Q: What is the starting design, and how does it sit?

A: It is a nanobody against a DUF4936 domain-containing protein from Betaproteobacteria. All structures and binding changes here come from computer predictions, with nothing measured at the bench. Numbering runs sequentially along each chain.

Target: MPCSYYIYYRVDLATAAASEARIRELLTAVLKTTGVRGRLMKKRNEPNLWMEVYENVANEAKFEWELAEAVEHLKVQELLLPGTPRHIECFQPQ

Starting nanobody: DVQLQASGGGSVQAGGSLRLSCVASQNINRFRWMGWYRQVPGSQRERVALILNSTPIYAGSVEGRFTISRDNAKNSIYLQMNNLKPEDSAVYYCRAYRDRSYWGQGTQVTVSS

Computed backbone of the complex, before any changes:
């Protein structure tokens, strides 16, 4: 059953422009290795809360592996507010 | 805090087998996935195998020869390595992922011709 990934976290607004550029590199890298096109969304009126959305992922193991490699390579954890998590939620259509 | 302890490395002749173990200090069902990586000095760490829930995935160079498995009761994953080749020689590391990566210490595998 395909799963959609909703990945959200808080970023440091002091470096938001550079952080957004790096997240867009992440989306490009994931698309290249998995064929899954992601989107970056930001919470209205809460500008440091960002969400990556990857819909209808058929091969979850490959997707999660390629995503983790790209996150590590691009040092995405360094963009987060210190001590805050990168949340990963997977939802199936009903 | 998450601690991962890898073991089972050693020296073996080509064609031989080894079984690696990685024991976690926490219940492994708390991780999204766990896996194995390897590194030869002077090279980047490369992927070997991953298990997400009960679904394994392998690097092409080891598919058919290596098997990753998990044992929740022992908070462990394993890597059964069969038909070993000299190019499999490396330090093997286990990795667990929850909200970020956690890495174990390496265990050396050496395969002689």
């Amino acid at each position: 059953m395909p799963c959609s990934y909703y990945i959200y976290y808080r970023v440091d607004l002091a470096t938001a422009a550079a952080s957004e550029a790096r997240i867009r590199e992440l989306l490009t890298a994931v698309l290249k290795t998995t064929g899954v096109r992601g989107r970056l969304m930001k919470k209205r009126n809460e500008p440091n809360l960002w969400m990556e959305v990857y819909e209808n992922v058929a091969n979850e193991a490959k997707f999660e592996w390629e995503l983790a490699e790209a996150v590590e390579h691009l040092k995405v954890q360094e963009l987060l507010l210190p001590g805050t998590p990168r949340h990963i939620e997977c939802f199936q259509p009903q | 805090d998450v601690q991962l302890q890898a073991s089972g490395g050693g020296s073996v002749q080509a064609g031989g087998s080894l079984r690696l173990s990685c024991v976690a200090s926490q219940n492994i069902n708390r991780f999204r996935w766990m896996g194995w990586y390897r590194q030869v000095p002077g090279s980047q760490r490369e992927r070997v195998a991953l298990i997400l829930n009960s679904t394994p995935i392998y690097a092409g160079s080891v598919e058919g020869r290596f098997t990753i498995s998990r044992d929740n009761a022992k908070n462990s994953i394993y890597l059964q390595m069969n038909n070993l080749k000299p190019e499999d020689s490396a330090v093997y590391y286990c990795r667990a992922y929850r909200d970020r990566s956690y890495w174990g210490q390496g265990t050396q595998v050496t395969v002689s011709s």

The nanobody lies along a glutamate-rich helix. Its Trp33, Tyr37, Arg47, Leu50 and Ile57 gather around target Trp65, while Arg32, Arg47 and Arg95 form salt bridges with target glutamates. Arg32 and Tyr97 also reach target Ile88 on a strand.

Q: Nanobody Leu50, in CDR2, packs against target Trp65. What does p.Leu50Ser do?

A: Computed binding holds steady. Serine still touches Trp65, and nanobody Thr55 settles against target Ala61, so leucine's full bulk seems dispensable.

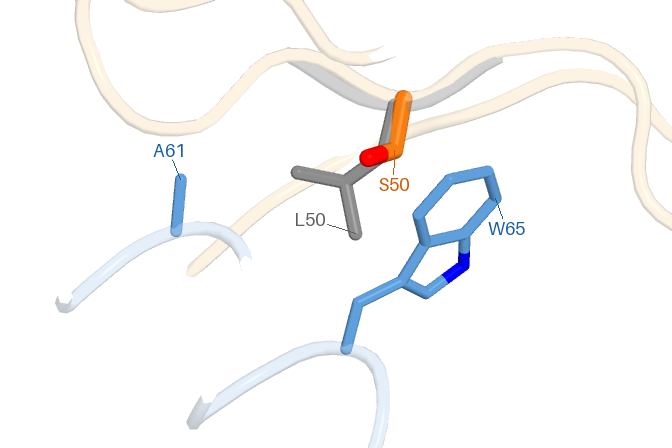
The mutation p.Leu50Ser near target Ala61 and Trp65, with the old side chain gray, the new one orange and target residues blue. Each close-up shows one of several predicted models, with close polar atoms joined by dashes; the discussion ignores those that don't recur across predictions.

Q: And p.Leu50Glu, at that same Trp65 contact?

A: It ranks far lower, with no reliable binding arrangement. A negative charge is probably unwelcome against an aromatic ring on an acidic helix.

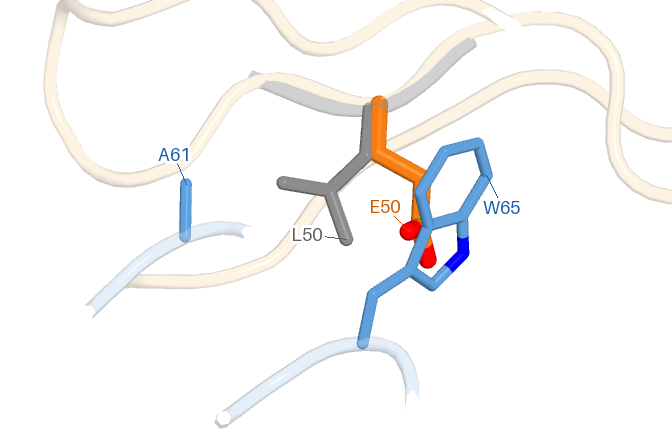
The p.Leu50Glu variant overlaid on the parent's pose, near target Ala61 and Trp65.

Q: Thr55 in CDR2 only grazes target Ala61. How does p.Thr55Gly fare?

A: Computed binding goes down. Glycine makes no consistent contact and may loosen the loop.

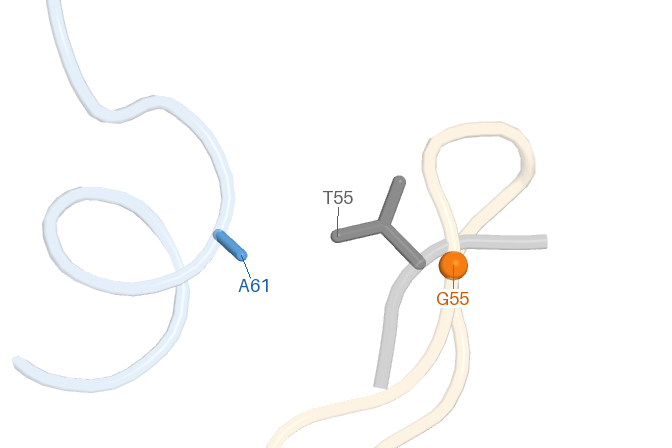
The mutation p.Thr55Gly near target Ala61.

Q: Arg32 in CDR1 pairs with target Glu64, packs on Ile88 and hydrogen-bonds to its backbone. Leu52 in CDR2 touches target Ala61 and Glu64. What about p.Arg32Leu/p.Leu52Tyr?

A: The pair is predicted to diminish binding sharply. The nanobody shifts, putting Leu32 against target Gln77 and Arg86, and Tyr52 against Glu64, Leu67, Ala68 and Ile88. Nanobody Trp33 leaves target Trp65, and Tyr37 trades its hydrogen bond to that residue for packing. The lost salt bridge may matter, though this candidate cannot separate the mutations.

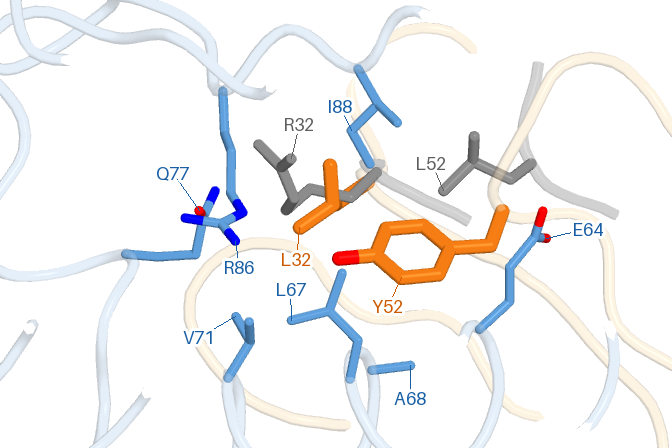
The mutations p.Arg32Leu/p.Leu52Tyr near target Glu64, Gln77, Arg86 and Ile88, with the parent overlaid on the new pose.

Q: Asp99 in CDR3 hydrogen-bonds through its backbone to target Gln77. What if it changes along with Arg32, in p.Arg32Tyr/p.Asp99Trp?

A: This candidate underperforms badly in silico, and its placement is uncertain. Tyrosine cannot form the Glu64 salt bridge, but tryptophan's bulk could also contribute.

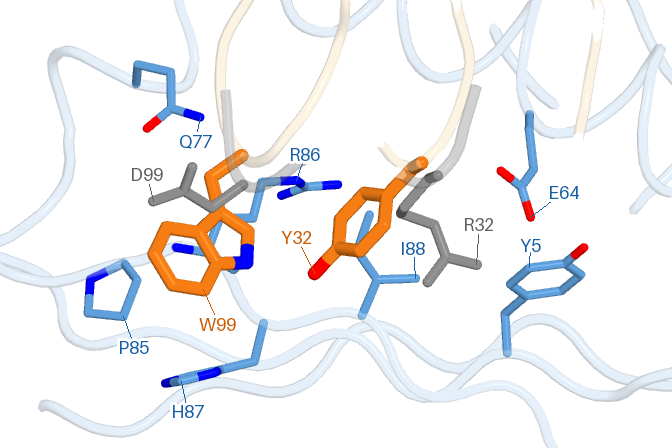
The mutations p.Arg32Tyr/p.Asp99Trp near target Glu64, Gln77 and Ile88.

Q: Back at the Leu50 contact with target Trp65, what does p.Leu50Val give?

A: It ranks lower. Valine still meets Trp65, and Thr55 gains packing on target Ala61, just as with serine. These contacts do not explain the drop.

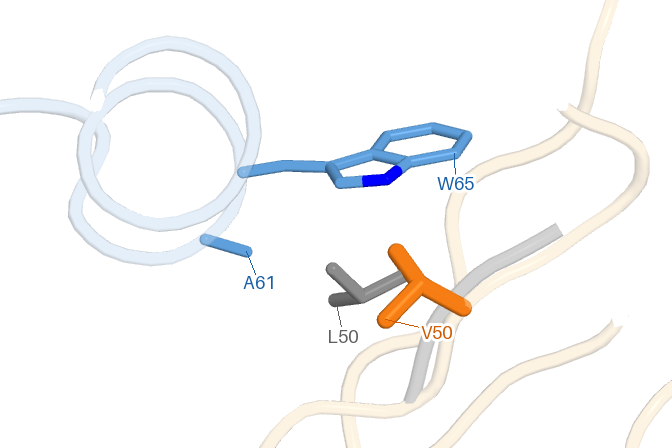
The mutation p.Leu50Val near target Ala61 and Trp65.

Q: What does p.Arg32Leu do alone, between target Glu64 and Ile88?

A: Computed binding goes down steeply. Leucine keeps the Ile88 packing but loses the salt bridge and backbone hydrogen bond, and Trp33 comes off target Trp65. Arginine's polar tip appears to anchor CDR1.

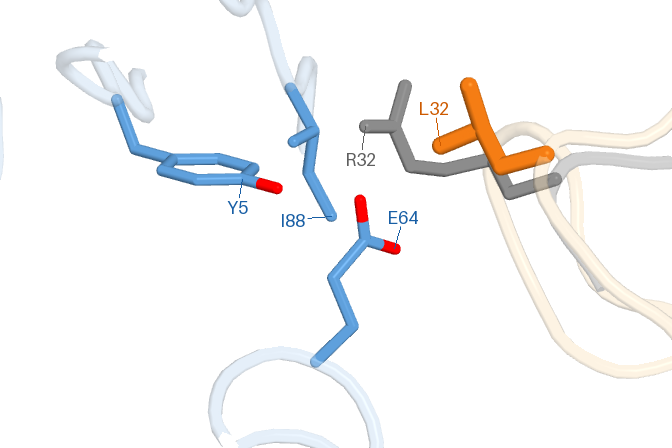
The mutation p.Arg32Leu near target Tyr5, Glu64 and Ile88.

Q: Leu52 rests on target Ala61 and Glu64. What about p.Leu52Met?

A: It is predicted to boost binding and becomes the parent, the design that further candidates build on and are compared with. Methionine keeps those contacts and adds target Glu60, probably because its flexible chain reaches farther along the helix.

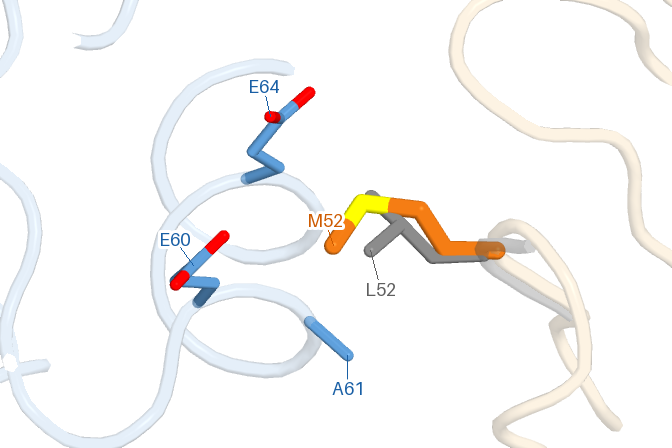
The mutation p.Leu52Met near target Glu60, Ala61 and Glu64.

Q: Ile57 in CDR2 lies against target Ala61, Lys62 and Trp65. How does p.Ile57Val compare?

A: It ranks about level, so the parent stays. Valine keeps Ala61 and Trp65 but loses Lys62, which now lies near the like-charged nanobody Arg47. Nanobody Arg100 also leaves target Gln77.

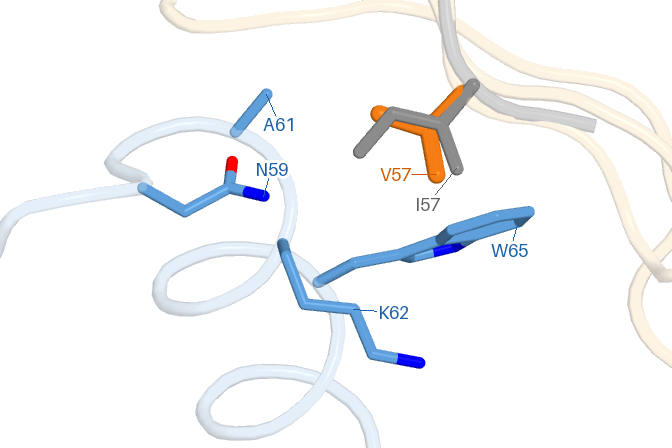
The mutation p.Ile57Val near target Ala61, Lys62 and Trp65.

Q: And p.Arg32Tyr by itself, at the Glu64 and Ile88 contacts?

A: It ranks much lower, without a dependable pose. A neutral aromatic ring apparently cannot stand in for arginine's charged tip.

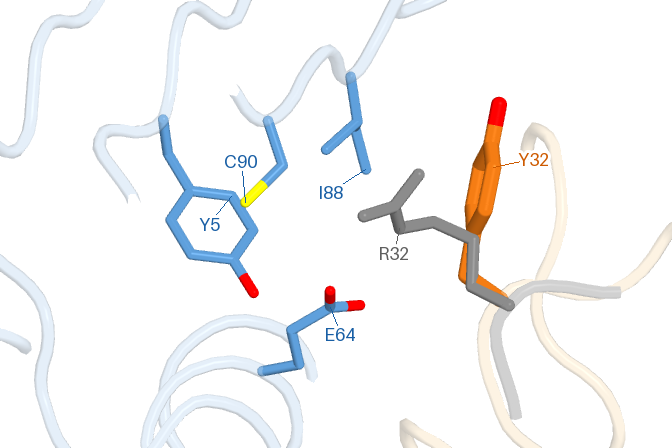
The p.Arg32Tyr variant overlaid on the parent's pose, near target Tyr5, Glu64 and Ile88.

Q: Tyr97 in CDR3 packs against target Ala68 and Ile88. What follows from p.Tyr97Leu?

A: Predicted binding is greatly diminished, and no convincing complex emerges. The broad ring may fill the space between helix and strand in a way leucine cannot.

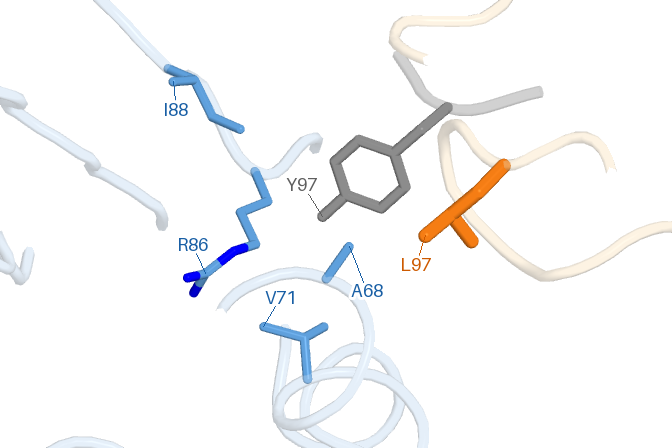
The mutation p.Tyr97Leu near target Ala68, Val71, Arg86 and Ile88.

Q: Leu50 touches target Trp65, while Arg95 in CDR3 pairs with target Glu69 and Glu72 and hydrogen-bonds to the Ala68 backbone. What about p.Leu50Ile/p.Arg95Lys?

A: The pair outperforms the parent in silico and replaces it. Isoleucine stays on Trp65, and lysine keeps the salt bridges without the backbone bond. Tyr97 loses target Ile88, and Arg100 loses target Gln77. The contacts do not account for the gain, and neither mutation can be credited alone.

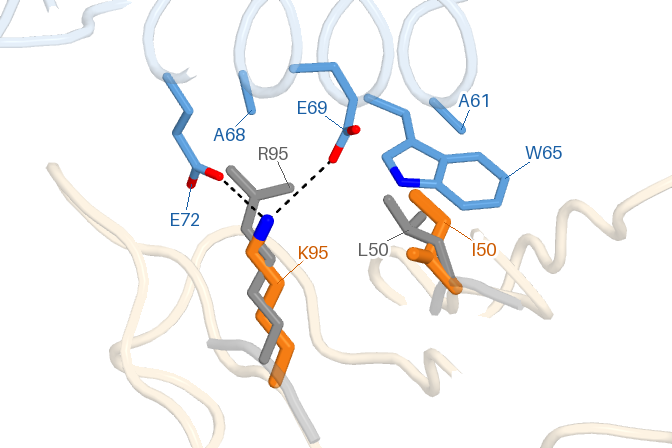
The mutations p.Leu50Ile/p.Arg95Lys near target Trp65, Ala68, Glu69 and Glu72.

Q: With Arg32 on target Glu64 and Ile88, and Ile57 on Ala61, Lys62 and Trp65, how does p.Arg32Pro/p.Ile57Val fare?

A: Computed binding falls a long way, and the pose is unresolved. Proline is the likelier cause, since it removes the charge and constrains the backbone, whereas valine was tolerated earlier.

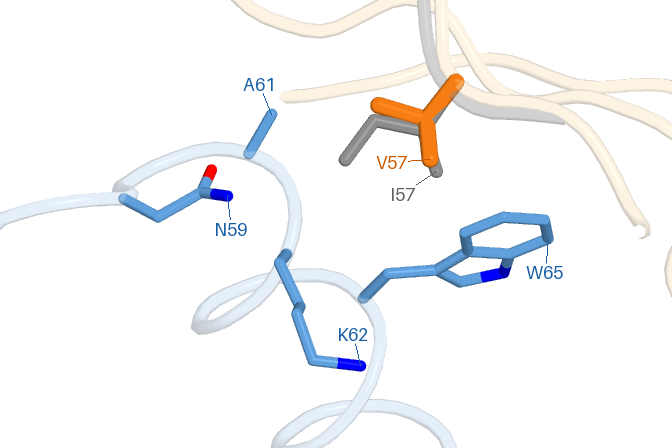
The mutation p.Ile57Val near target Ala61, Lys62 and Trp65, with the variant overlaid on the parent's pose.

Q: And p.Ile57Val alone on this parent, at those same helix contacts?

A: It ranks higher and is carried forward. Valine now retains Ala61, Lys62 and Trp65, and Thr55 gains packing on target Ala61. The smaller side chain may let CDR2 settle closer. Since it was neutral before Ile50 and Lys95 arrived, its effect seems to depend on context.

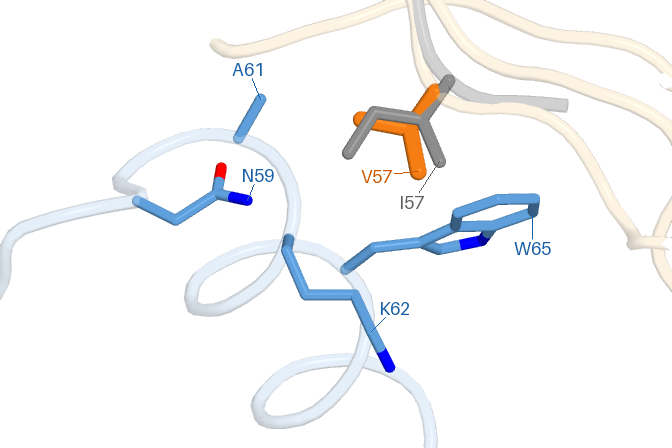
The mutation p.Ile57Val near target Asn59, Ala61, Lys62 and Trp65.

Q: Ser101 in CDR3 hydrogen-bonds to target Glu72. What does p.Ser101Arg do?

A: The ranking hardly moves, and serine stays. Arginine packs on Glu72 and forms a salt bridge, perhaps adding little because Lys95 already pairs with that glutamate.

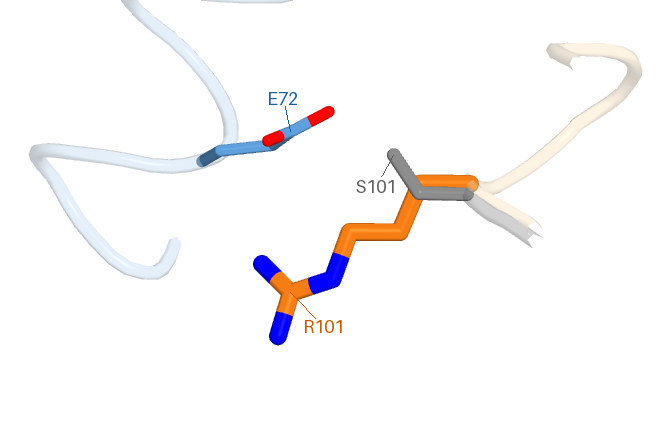
The mutation p.Ser101Arg near target Glu72.

Q: Met52 covers target Glu60, Ala61 and Glu64, and Asp99's backbone bonds to target Gln77. What about p.Met52Tyr/p.Asp99Ser?

A: Computed binding is essentially unchanged, so neither is kept. Tyrosine preserves the packing and adds a hydrogen bond to Glu60. Serine retains the Gln77 bond, as expected for a backbone contact.

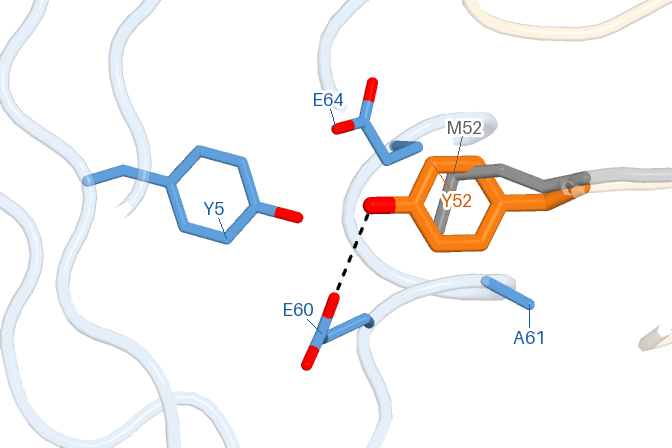
The mutation p.Met52Tyr near target Tyr5, Glu60, Ala61 and Glu64.

Q: Thr55 now packs on target Ala61. How does p.Thr55Gly fare here?

A: It underperforms in silico. Glycine only brushes Ala61, and Arg47 ends up near the positive charge of target Lys62. Threonine probably supplies both packing and loop stability.

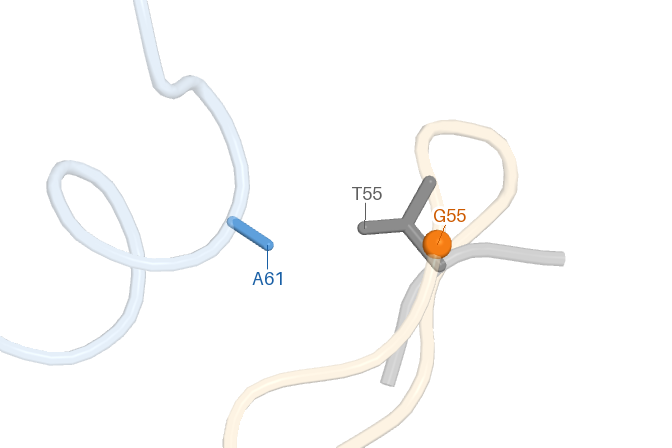
The mutation p.Thr55Gly near target Ala61.

Q: Arg32 holds target Glu64 and Ile88, and Ser101 bonds to target Glu72. What does p.Arg32Leu/p.Ser101Asn give?

A: It ranks far lower. The nanobody shifts, with Leu32 on target Arg86, His87 and Ile88, and Asn101 scarcely reaching Glu72. Trp33 moves from target Trp65 to Val71, and Tyr37 swaps its hydrogen bonds with Trp65 and Glu69 for one with Glu72. Losing Arg32 is probably enough to explain this, given the earlier single mutation.

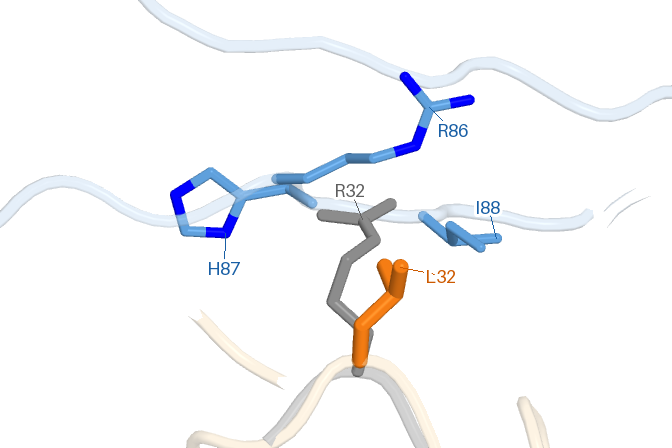
The mutation p.Arg32Leu near target Arg86, His87 and Ile88, with the parent overlaid on the new pose.

Q: Which design is best overall?

A: The one carrying p.Leu50Ile/p.Leu52Met/p.Ile57Val/p.Arg95Lys. It ranks far above the start, with a confidently predicted interface.

Final nanobody: DVQLQASGGGSVQAGGSLRLSCVASQNINRFRWMGWYRQVPGSQRERVAIIMNSTPVYAGSVEGRFTISRDNAKNSIYLQMNNLKPEDSAVYYCKAYRDRSYWGQGTQVTVSS

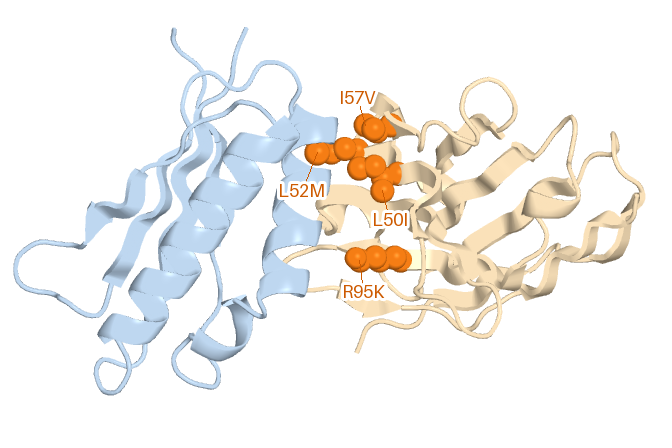
The final complex, with the target pale blue, the nanobody pale orange and side chains that differ from the start as orange spheres.

Q: What does this target want from a binder?

A: The predictions favor positive charges facing the helix's glutamates, with close packing around target Trp65. Arg32 pairs with target Glu64, and every candidate replacing it ranks far lower. Lys95 serves target Glu69 and Glu72, and Tyr97 appears to need its ring against target Ala68. Trp33, Tyr37 and Arg47 hold the Trp65 region, with Arg47 also pairing with target Glu66, although none of them is varied.

In CDR2, the favored set is flexible Met52, Thr55 and compact Val57, alongside Ile50, whose gain is seen only together with Lys95. Positions 99 and 101 seem more forgiving, and extra polar contacts at 52 or 101 bring no clear predicted benefit. The changes to avoid are removing Arg32, or placing glutamate or valine at 50, glycine at 55 or leucine at 97.